A binder for the MaoC-like domain-containing protein faces a surface of mixed chemistry. One target helix exposes valine, isoleucine, tryptophan and a run of alanines, while its neighbor presents methionine, arginine and two acidic side chains. The problem is to cover the nonpolar groups without leaving the nearby charges stripped of water and unpaired.

Target sequence: MSEQIYWDDVEEGQEFNLIEPMDSQRLVIWAAASGDFYQIHYDDNYAKDNKLPDIIVHGALKGMLVGRLLDEWKGEGGSIKNWGVSYRGMDPARQDLTVWAKITKKYQEDGESLVDLDVGVAQPDGTQTTPGTATLSLPQR

Starting 80-residue minibinder: GVEEFIIRLSKAFTVLMLEIEENGELEVRIGDKVVVLKKSMHTPIKLVYIADYFLYLLNNGQADKIEKLVDKYEEMEKQQ

Computed backbone of the complex, before any changes:
């Protein structure tokens, strides 16, 4: 759908992101996808009884949304070499999270044209709870 | 309740993942977006796309498509 991104056309410092609405319905569906049925992720009363501000987005979902951001951005010509995040805090649901990436290094190695990226998930107020890194290969023109 | 719904969704996820494995790929339509889920795609990314597909179906009056997947799962169980 989007035009292919080429290694020749990207720059260090370049950023991209997606806005991901986190409602209760999405978390219920993710519980099913992941097998993580801990009630803080989908049961309002349980979260309230545990003194949480809302139901909590699964840590694993945030990491996988980073992967999806990278997959969509790289296009069919690119490959994800790796990605990973650390879970530094909880994200309450019923807000839009920003899933973001920033190119930190552009290089070639072993016949591949690569970029390293910082990645993460941010709350609307800018709070960063899920920092990480990734490496992608991209085609050359 | 919600737990029973989660279990039914899990069955539907299983059927679509098996279809990708058996057929090599699966095309899903999420509104105007068409996504081709290939066997070679990282599993977590496939799950996120299928989750978005199910969310779309539920929000657009197409829950019957999910129920058909559940029916297929349960039929496979009876033959085991």
């Amino acid at each position: 759908m989007s035009e292919q991104i080429y290694w020749d056309d990207v720059e260090e410092g370049q950023e991209f992101n997606l806005i991901e609405p986190m409602d209760s319905q999405r978390l219920v569906i993710w519980a099913a996808a992941s097998g993580d049925f801990y009630q803080i992720h989908y049961d309002d009363n349980y979260a309230k009884d545990n003194k949480l501000p809302d139901i909590i987005v699964h840590g694993a979902l945030k990491g996988m949304l980073v992967g999806r951001l990278l997959d969509e951005w790289k296009g069919e010509g690119g490959s994800i070499k790796n990605w990973g995040v650390s879970y530094r805090g909880m994200d309450p649901a019923r807000q839009d999270l920003t899933v973001w990436a920033k190119i930190t290094k552009k290089y070639q190695e072993d016949g591949e044209s690569l970029v390293d990226l910082d990645v993460g998930v941010a709350q609307p107020d800018g709070t960063q709870t899920t920092p990480g890194t990734a490496t992608l290969s991209l085609p050359q023109r | 309740g919600v737990e029973e719904f989660i279990i039914r969704l899990s069955k539907a996820f299983t059927v679509l993942m098996l279809e990708i494995e058996e057929n090599g790929e699966l095309e899903v339509r999420i509104g105007d977006k068409v996504v081709v889920l290939k066997k070679s795609m990282h599993t977590p990314i496939k799950l996120v796309y299928i989750a978005d597909y199910f969310l779309y179906l539920l929000n657009n009056g197409q829950a019957d498509k999910i129920e058909k997947l559940v029916d297929k799962y349960e039929e496979m169980e009876k033959q085991q």

All structures and binding outcomes here are computed, not measured. Each step makes replacements in the template, the best binder so far.

## Step 1: L55K

L55, in the binder's second helix, rests against target Q25 and I29. L55K probably brings a gain in predicted affinity, and the variant becomes the template. Lysine keeps both contacts, reaches target R26, hydrogen-bonds to Q25 and forms a salt bridge with D23. A polar tip seems to suit this edge of the site.

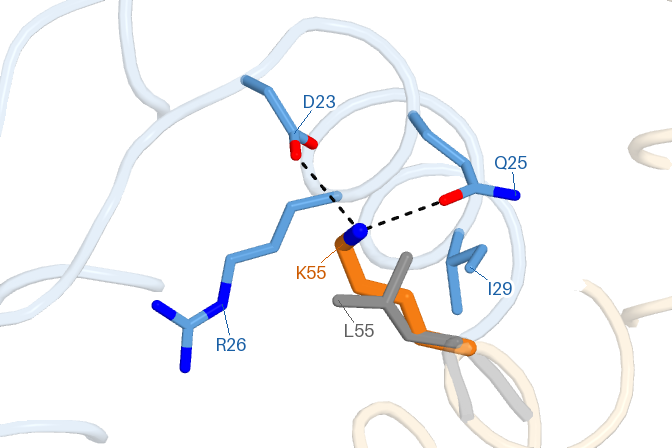
L55K beside target D23, Q25, R26 and I29, with the old side chain gray, the new one orange and target residues blue. Dashes in these pictures mark polar contacts in a single prediction; the description keeps to bonds found in a majority of the models.

## Step 2: V2P/L47V/N59S

Binder V2 touches target V28 and Y42, L47 meets target W30, and N59 hydrogen-bonds to target Q25. For this variant, predicted affinity falls far below the template's. V47 retains the tryptophan contact, but P2 has no stable partner and S59 only grazes the glutamine. Either loss could contribute.

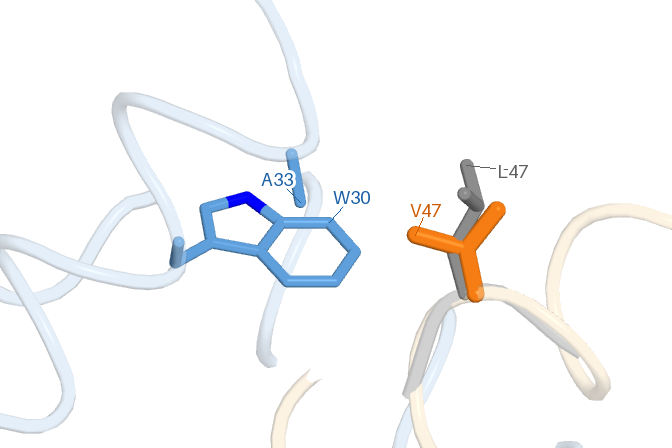
L47V with target W30 and A33.

## Step 3: F13L

F13, in the binder's first helix, covers target I29, A32 and A33. When introduced into the template, F13L impairs predicted binding. Leucine reaches only A33, suggesting that this shallow nonpolar patch needs the breadth of the ring.

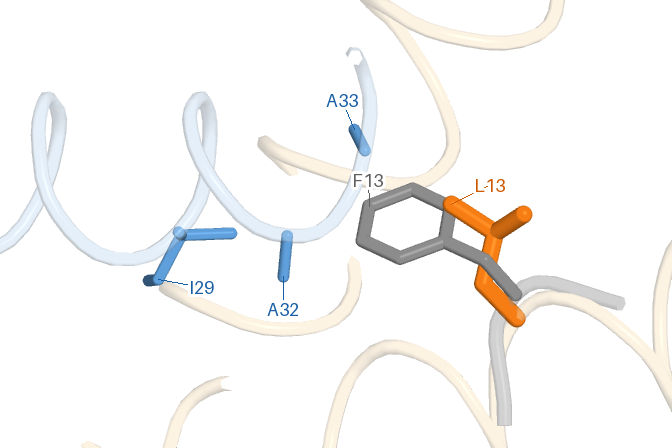
F13L with target I29, A32 and A33.

## Step 4: Y49R

Y49, in the binder's second helix, lies against target R68 and E72 and hydrogen-bonds to D71 and E72. With Y49R in place, the binder is expected to hold the target more loosely. Arginine forms salt bridges with both acids but gives up the ring's packing, for which charge pairing apparently cannot compensate.

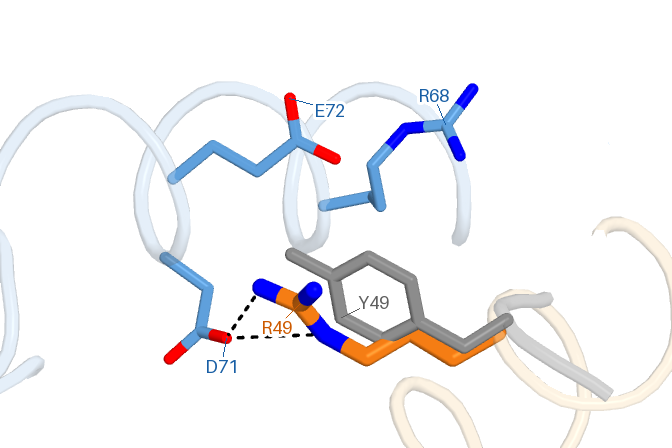
Y49R with target R68, D71 and E72.

## Step 5: V48L/A51L/K55T

Binder V48 contacts target W30, M64 and R68, A51 skims target I29 and W30, and K55 bonds to target D23 and Q25. Where these replacements are made, modelled affinity slips. L48 adds target L65 and L51 settles against target R26, I29 and W30, but T55 makes neither polar bond and binder L47 leaves W30. Crowding or the lost bonds may outweigh the extra packing.

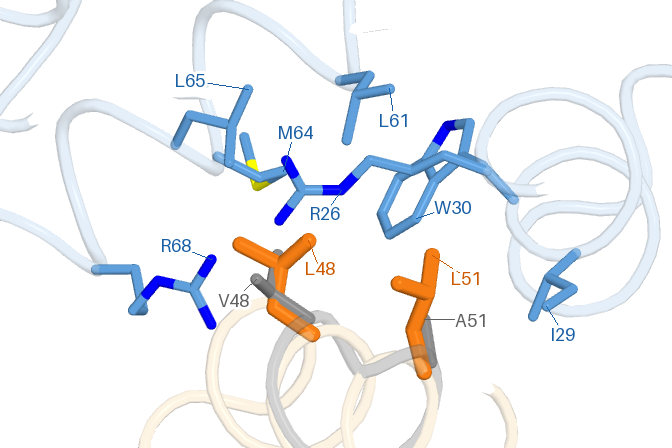
V48L and A51L among target R26, I29, W30, M64, L65 and R68.

## Step 6: L9W/S10M/D52Y

Binder L9 touches target I29 and A32, S10 hydrogen-bonds to the A32 backbone, and D52 pairs with target R26 and R68. The prediction for L9W/S10M/D52Y is a large loss in affinity. W9 keeps only I29, and M10 exchanges its hydrogen bond for packing. Y52 hydrogen-bonds to target E20 and R68 but cannot form salt bridges. Lost polar anchors are a plausible cause, though no single replacement can be blamed.

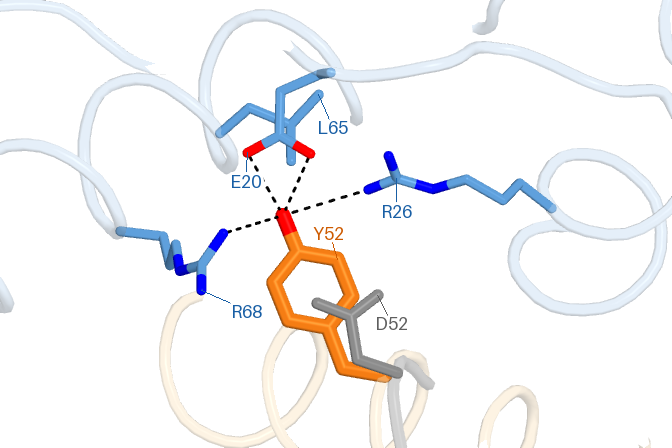
D52Y with target E20, R26, L65 and R68.

## Step 7: F13L/Y49N/L58T

Binder F13 covers the alanine patch, Y49 engages target R68, D71 and E72, and L58 touches target I29. For this variant, computed affinity drops steeply. L13 retains only target A33, N49 offers just a hydrogen bond to R68, and T58 scarcely reaches target Q25. The loss exceeds that of F13L alone, so the other replacements probably add to it.

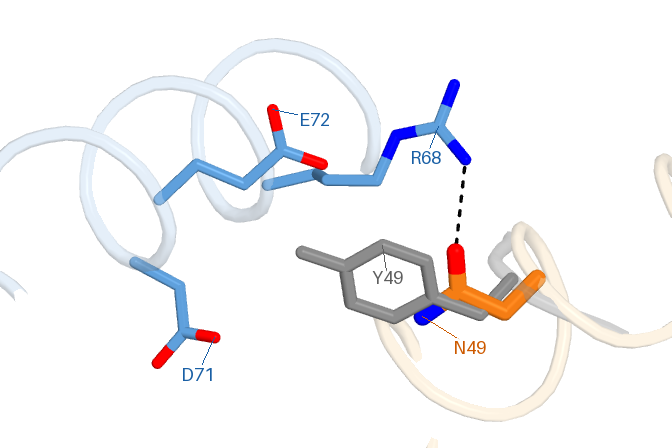
Y49N with target R68, D71 and E72.

## Step 8: D52Q

D52, in the binder's second helix, bridges target R26 and R68. Introducing D52Q weakens binding in the model. Glutamine keeps only a hydrogen bond to R68, and binder Y49 loses its bond to target E72. A neutral amide appears to be a poor substitute for a carboxylate between two arginines.

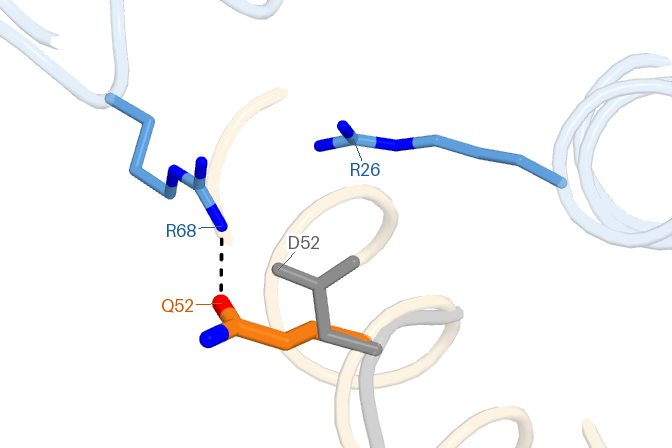
D52Q with target R26 and R68.

## Step 9: V34L

V34, in the binder's second strand, has no lasting contact with the target. Carrying V34L, the binder is predicted to bind much as before. Leucine also stays off the interface, which likely explains the indifference. The template keeps valine.

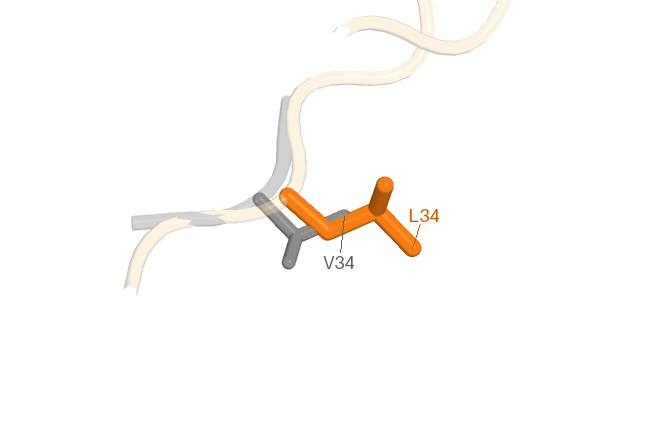
V34L, with no target residue near enough to draw.

## Step 10: A51S

A51, in the binder's second helix, only brushes target I29 and W30. Where A51S is made, predicted affinity is essentially preserved, and the template stands. Serine lightly touches the same residues and target A33, and is presumably small enough to leave the packing undisturbed.

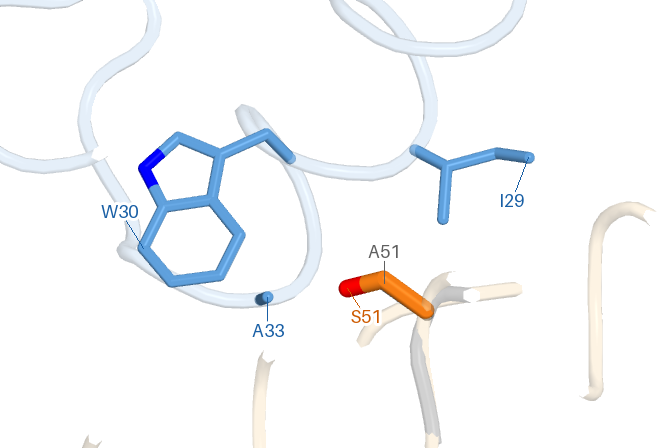
A51S with target I29, W30 and A33.

## Step 11: V2R/F13H/Y49F

Binder V2 meets target V28 and Y42, F13 spans target I29, A32 and A33, and Y49 bonds to target D71 and E72. The model points to a severe loss in affinity for V2R/F13H/Y49F. It finds no reliable bound arrangement, so contacts cannot explain the result. Making two nonpolar positions polar while removing a bonding hydroxyl may simply cost too much.

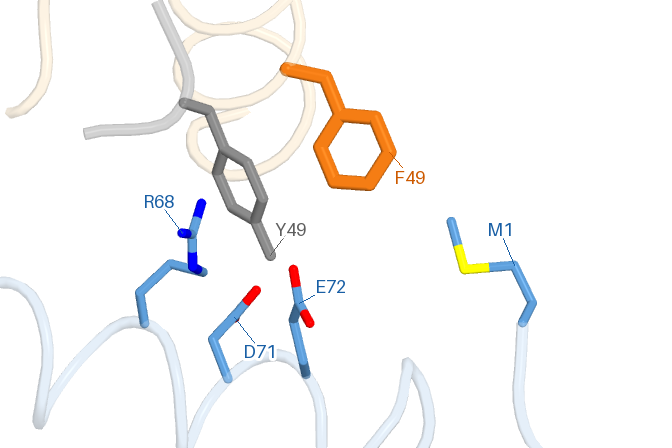
Y49F laid onto the template's pose, with target M1, R68, D71 and E72.

## Step 12: D32E/P44G/K55D

Binder D32 lies in a loop with no steady partner, P44 rests on target M64, and K55 engages target D23, Q25, R26 and I29. For this variant, predicted affinity rises, and all three replacements enter the template.

E32 remains unengaged, and G44 barely meets target W30 and M64. D55 keeps the Q25 hydrogen bond and I29 contact but now faces the like charge of D23. Elsewhere, binder H42, L47 and F54 pick up target M64, A33 and I29, respectively. Removing proline may let the second helix seat more closely, although the effects cannot be separated. The salt bridge to D23 is evidently dispensable in this combination.

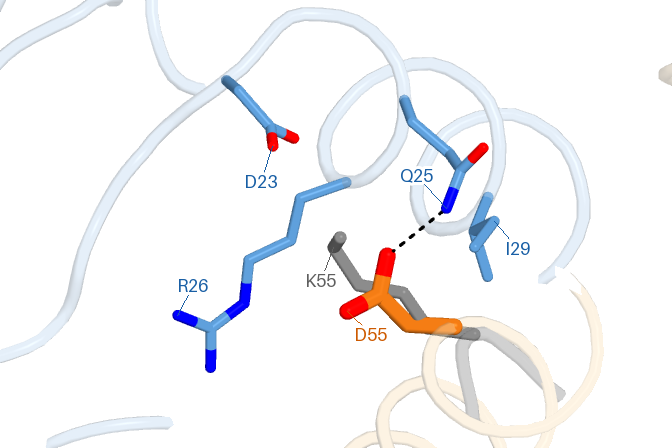
K55D with target D23, Q25, R26 and I29.

## Step 13: V28I

The binder's own V28, in its first strand, makes no persistent target contact. When introduced, V28I has no appreciable effect on predicted binding and is not kept. Isoleucine likewise finds no partner, so its extra carbon probably goes unused.

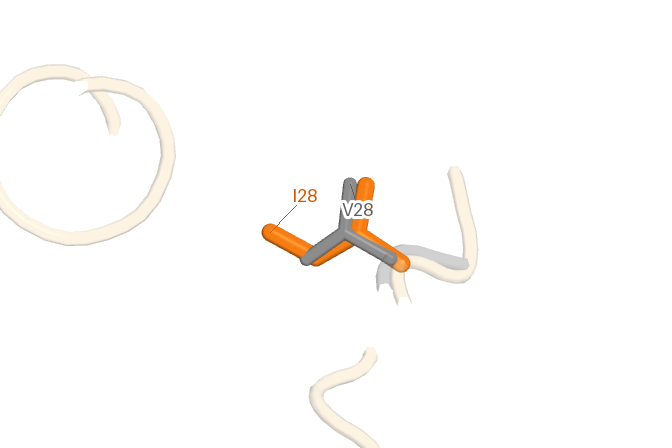
Binder V28I, with no target residue close enough to show.

## Step 14: I6W/F13I/L47F

Binder I6 nestles among target V28, A31, A32, F37 and Y42, while F13 covers the alanine patch and L47 touches target W30 and A33. With these replacements, the binder is expected to bind more loosely. W6 contacts only F37, I13 misses target I29, and binder V2 loses both partners, although F47 adds target S34. Poorer seating of the first helix is the likely cost.

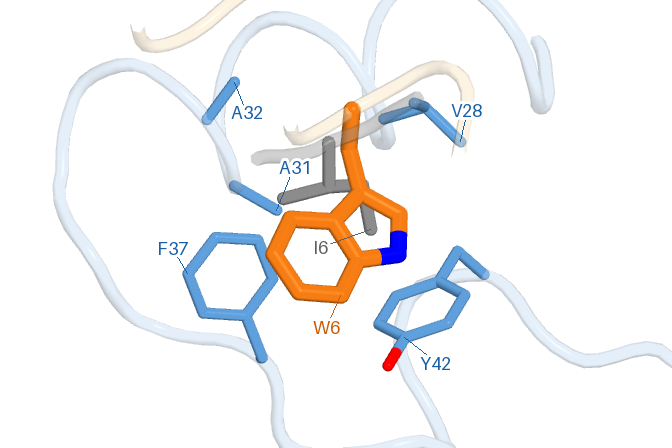
I6W with target V28, A31, A32, F37 and Y42.

## Step 15: H42Y/L47R/D55F

Binder H42, in a loop, touches target M64 and W83, L47 meets target W30 and A33, and D55 hydrogen-bonds to target Q25. Where all three are replaced, computed affinity declines. Y42 and R47 keep the same partners, F55 packs without the hydrogen bond, and binder I45, F54 and L58 each lose a contact. The missing bond, or a charge set against nonpolar surface, may be responsible.

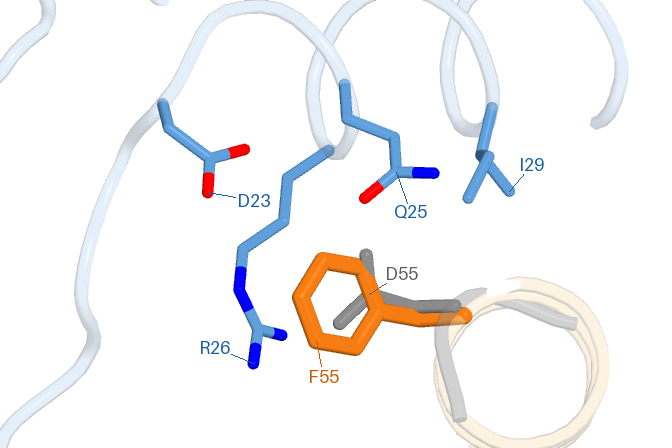
D55F with target D23, Q25, R26 and I29.

## Step 16: I6M

I6, in the binder's first helix, fits among target V28, A31, A32, F37 and Y42. I6M probably makes no real difference to predicted affinity, and the template is unchanged. Methionine loses the alanines but holds the three larger residues, which seems sufficient.

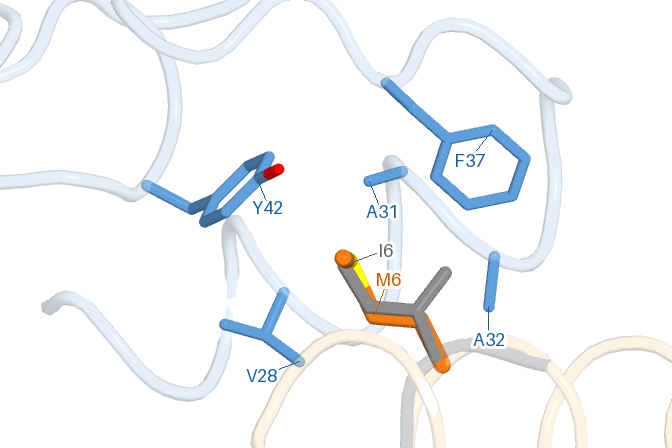
I6M with target V28, A31, A32, F37 and Y42.

## Step 17: F5L

F5, also in the binder's first helix, leans on target V28. For the F5L variant, modelled affinity stays about level, and the template keeps phenylalanine. Leucine makes the same contact, suggesting that a ring is unnecessary here.

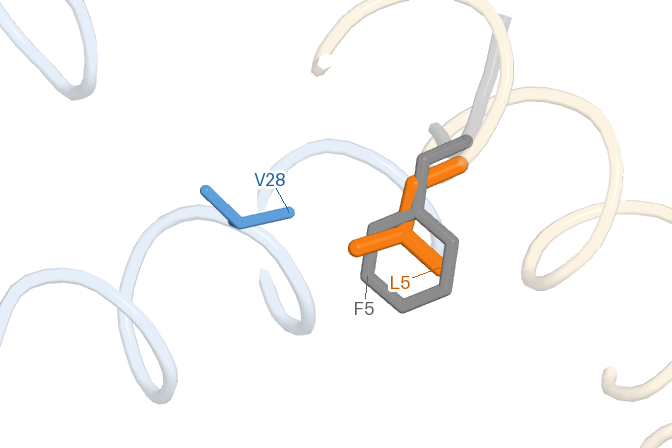
F5L with target V28.

## What the site favors

The best design is the template from step 12, which differs from the start by D32E/P44G/L55D and is predicted to bind far better.

Its sequence: GVEEFIIRLSKAFTVLMLEIEENGELEVRIGEKVVVLKKSMHTGIKLVYIADYFDYLLNNGQADKIEKLVDKYEEMEKQQ

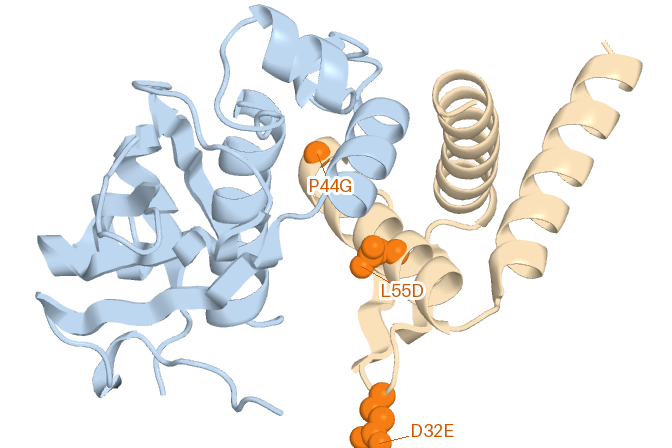
The whole final complex, with the target pale blue, the binder pale orange and side chains that differ from the start as orange spheres.

On the binder's first helix, the predictions favor nonpolar side chains matched to the surface: phenylalanine at 13 over target I29, A32 and A33, isoleucine or methionine at 6, and phenylalanine or leucine at 5. On the second, they favor tyrosine at 49, which both packs and hydrogen-bonds, and aspartate at 52 between target R26 and R68. Position 55 does best with a polar residue that hydrogen-bonds to target Q25 while touching I29, and either charge can be accommodated.

Evidence from combined replacements is less direct, but supports keeping binder V2, L9, S10, G44, L47, V48, L58 and N59. The predictions discourage shrinking the ring at 13, neutralizing 52 and trading packing for charge at 49. More tentatively, they also discourage adding bulk where the helices already fit.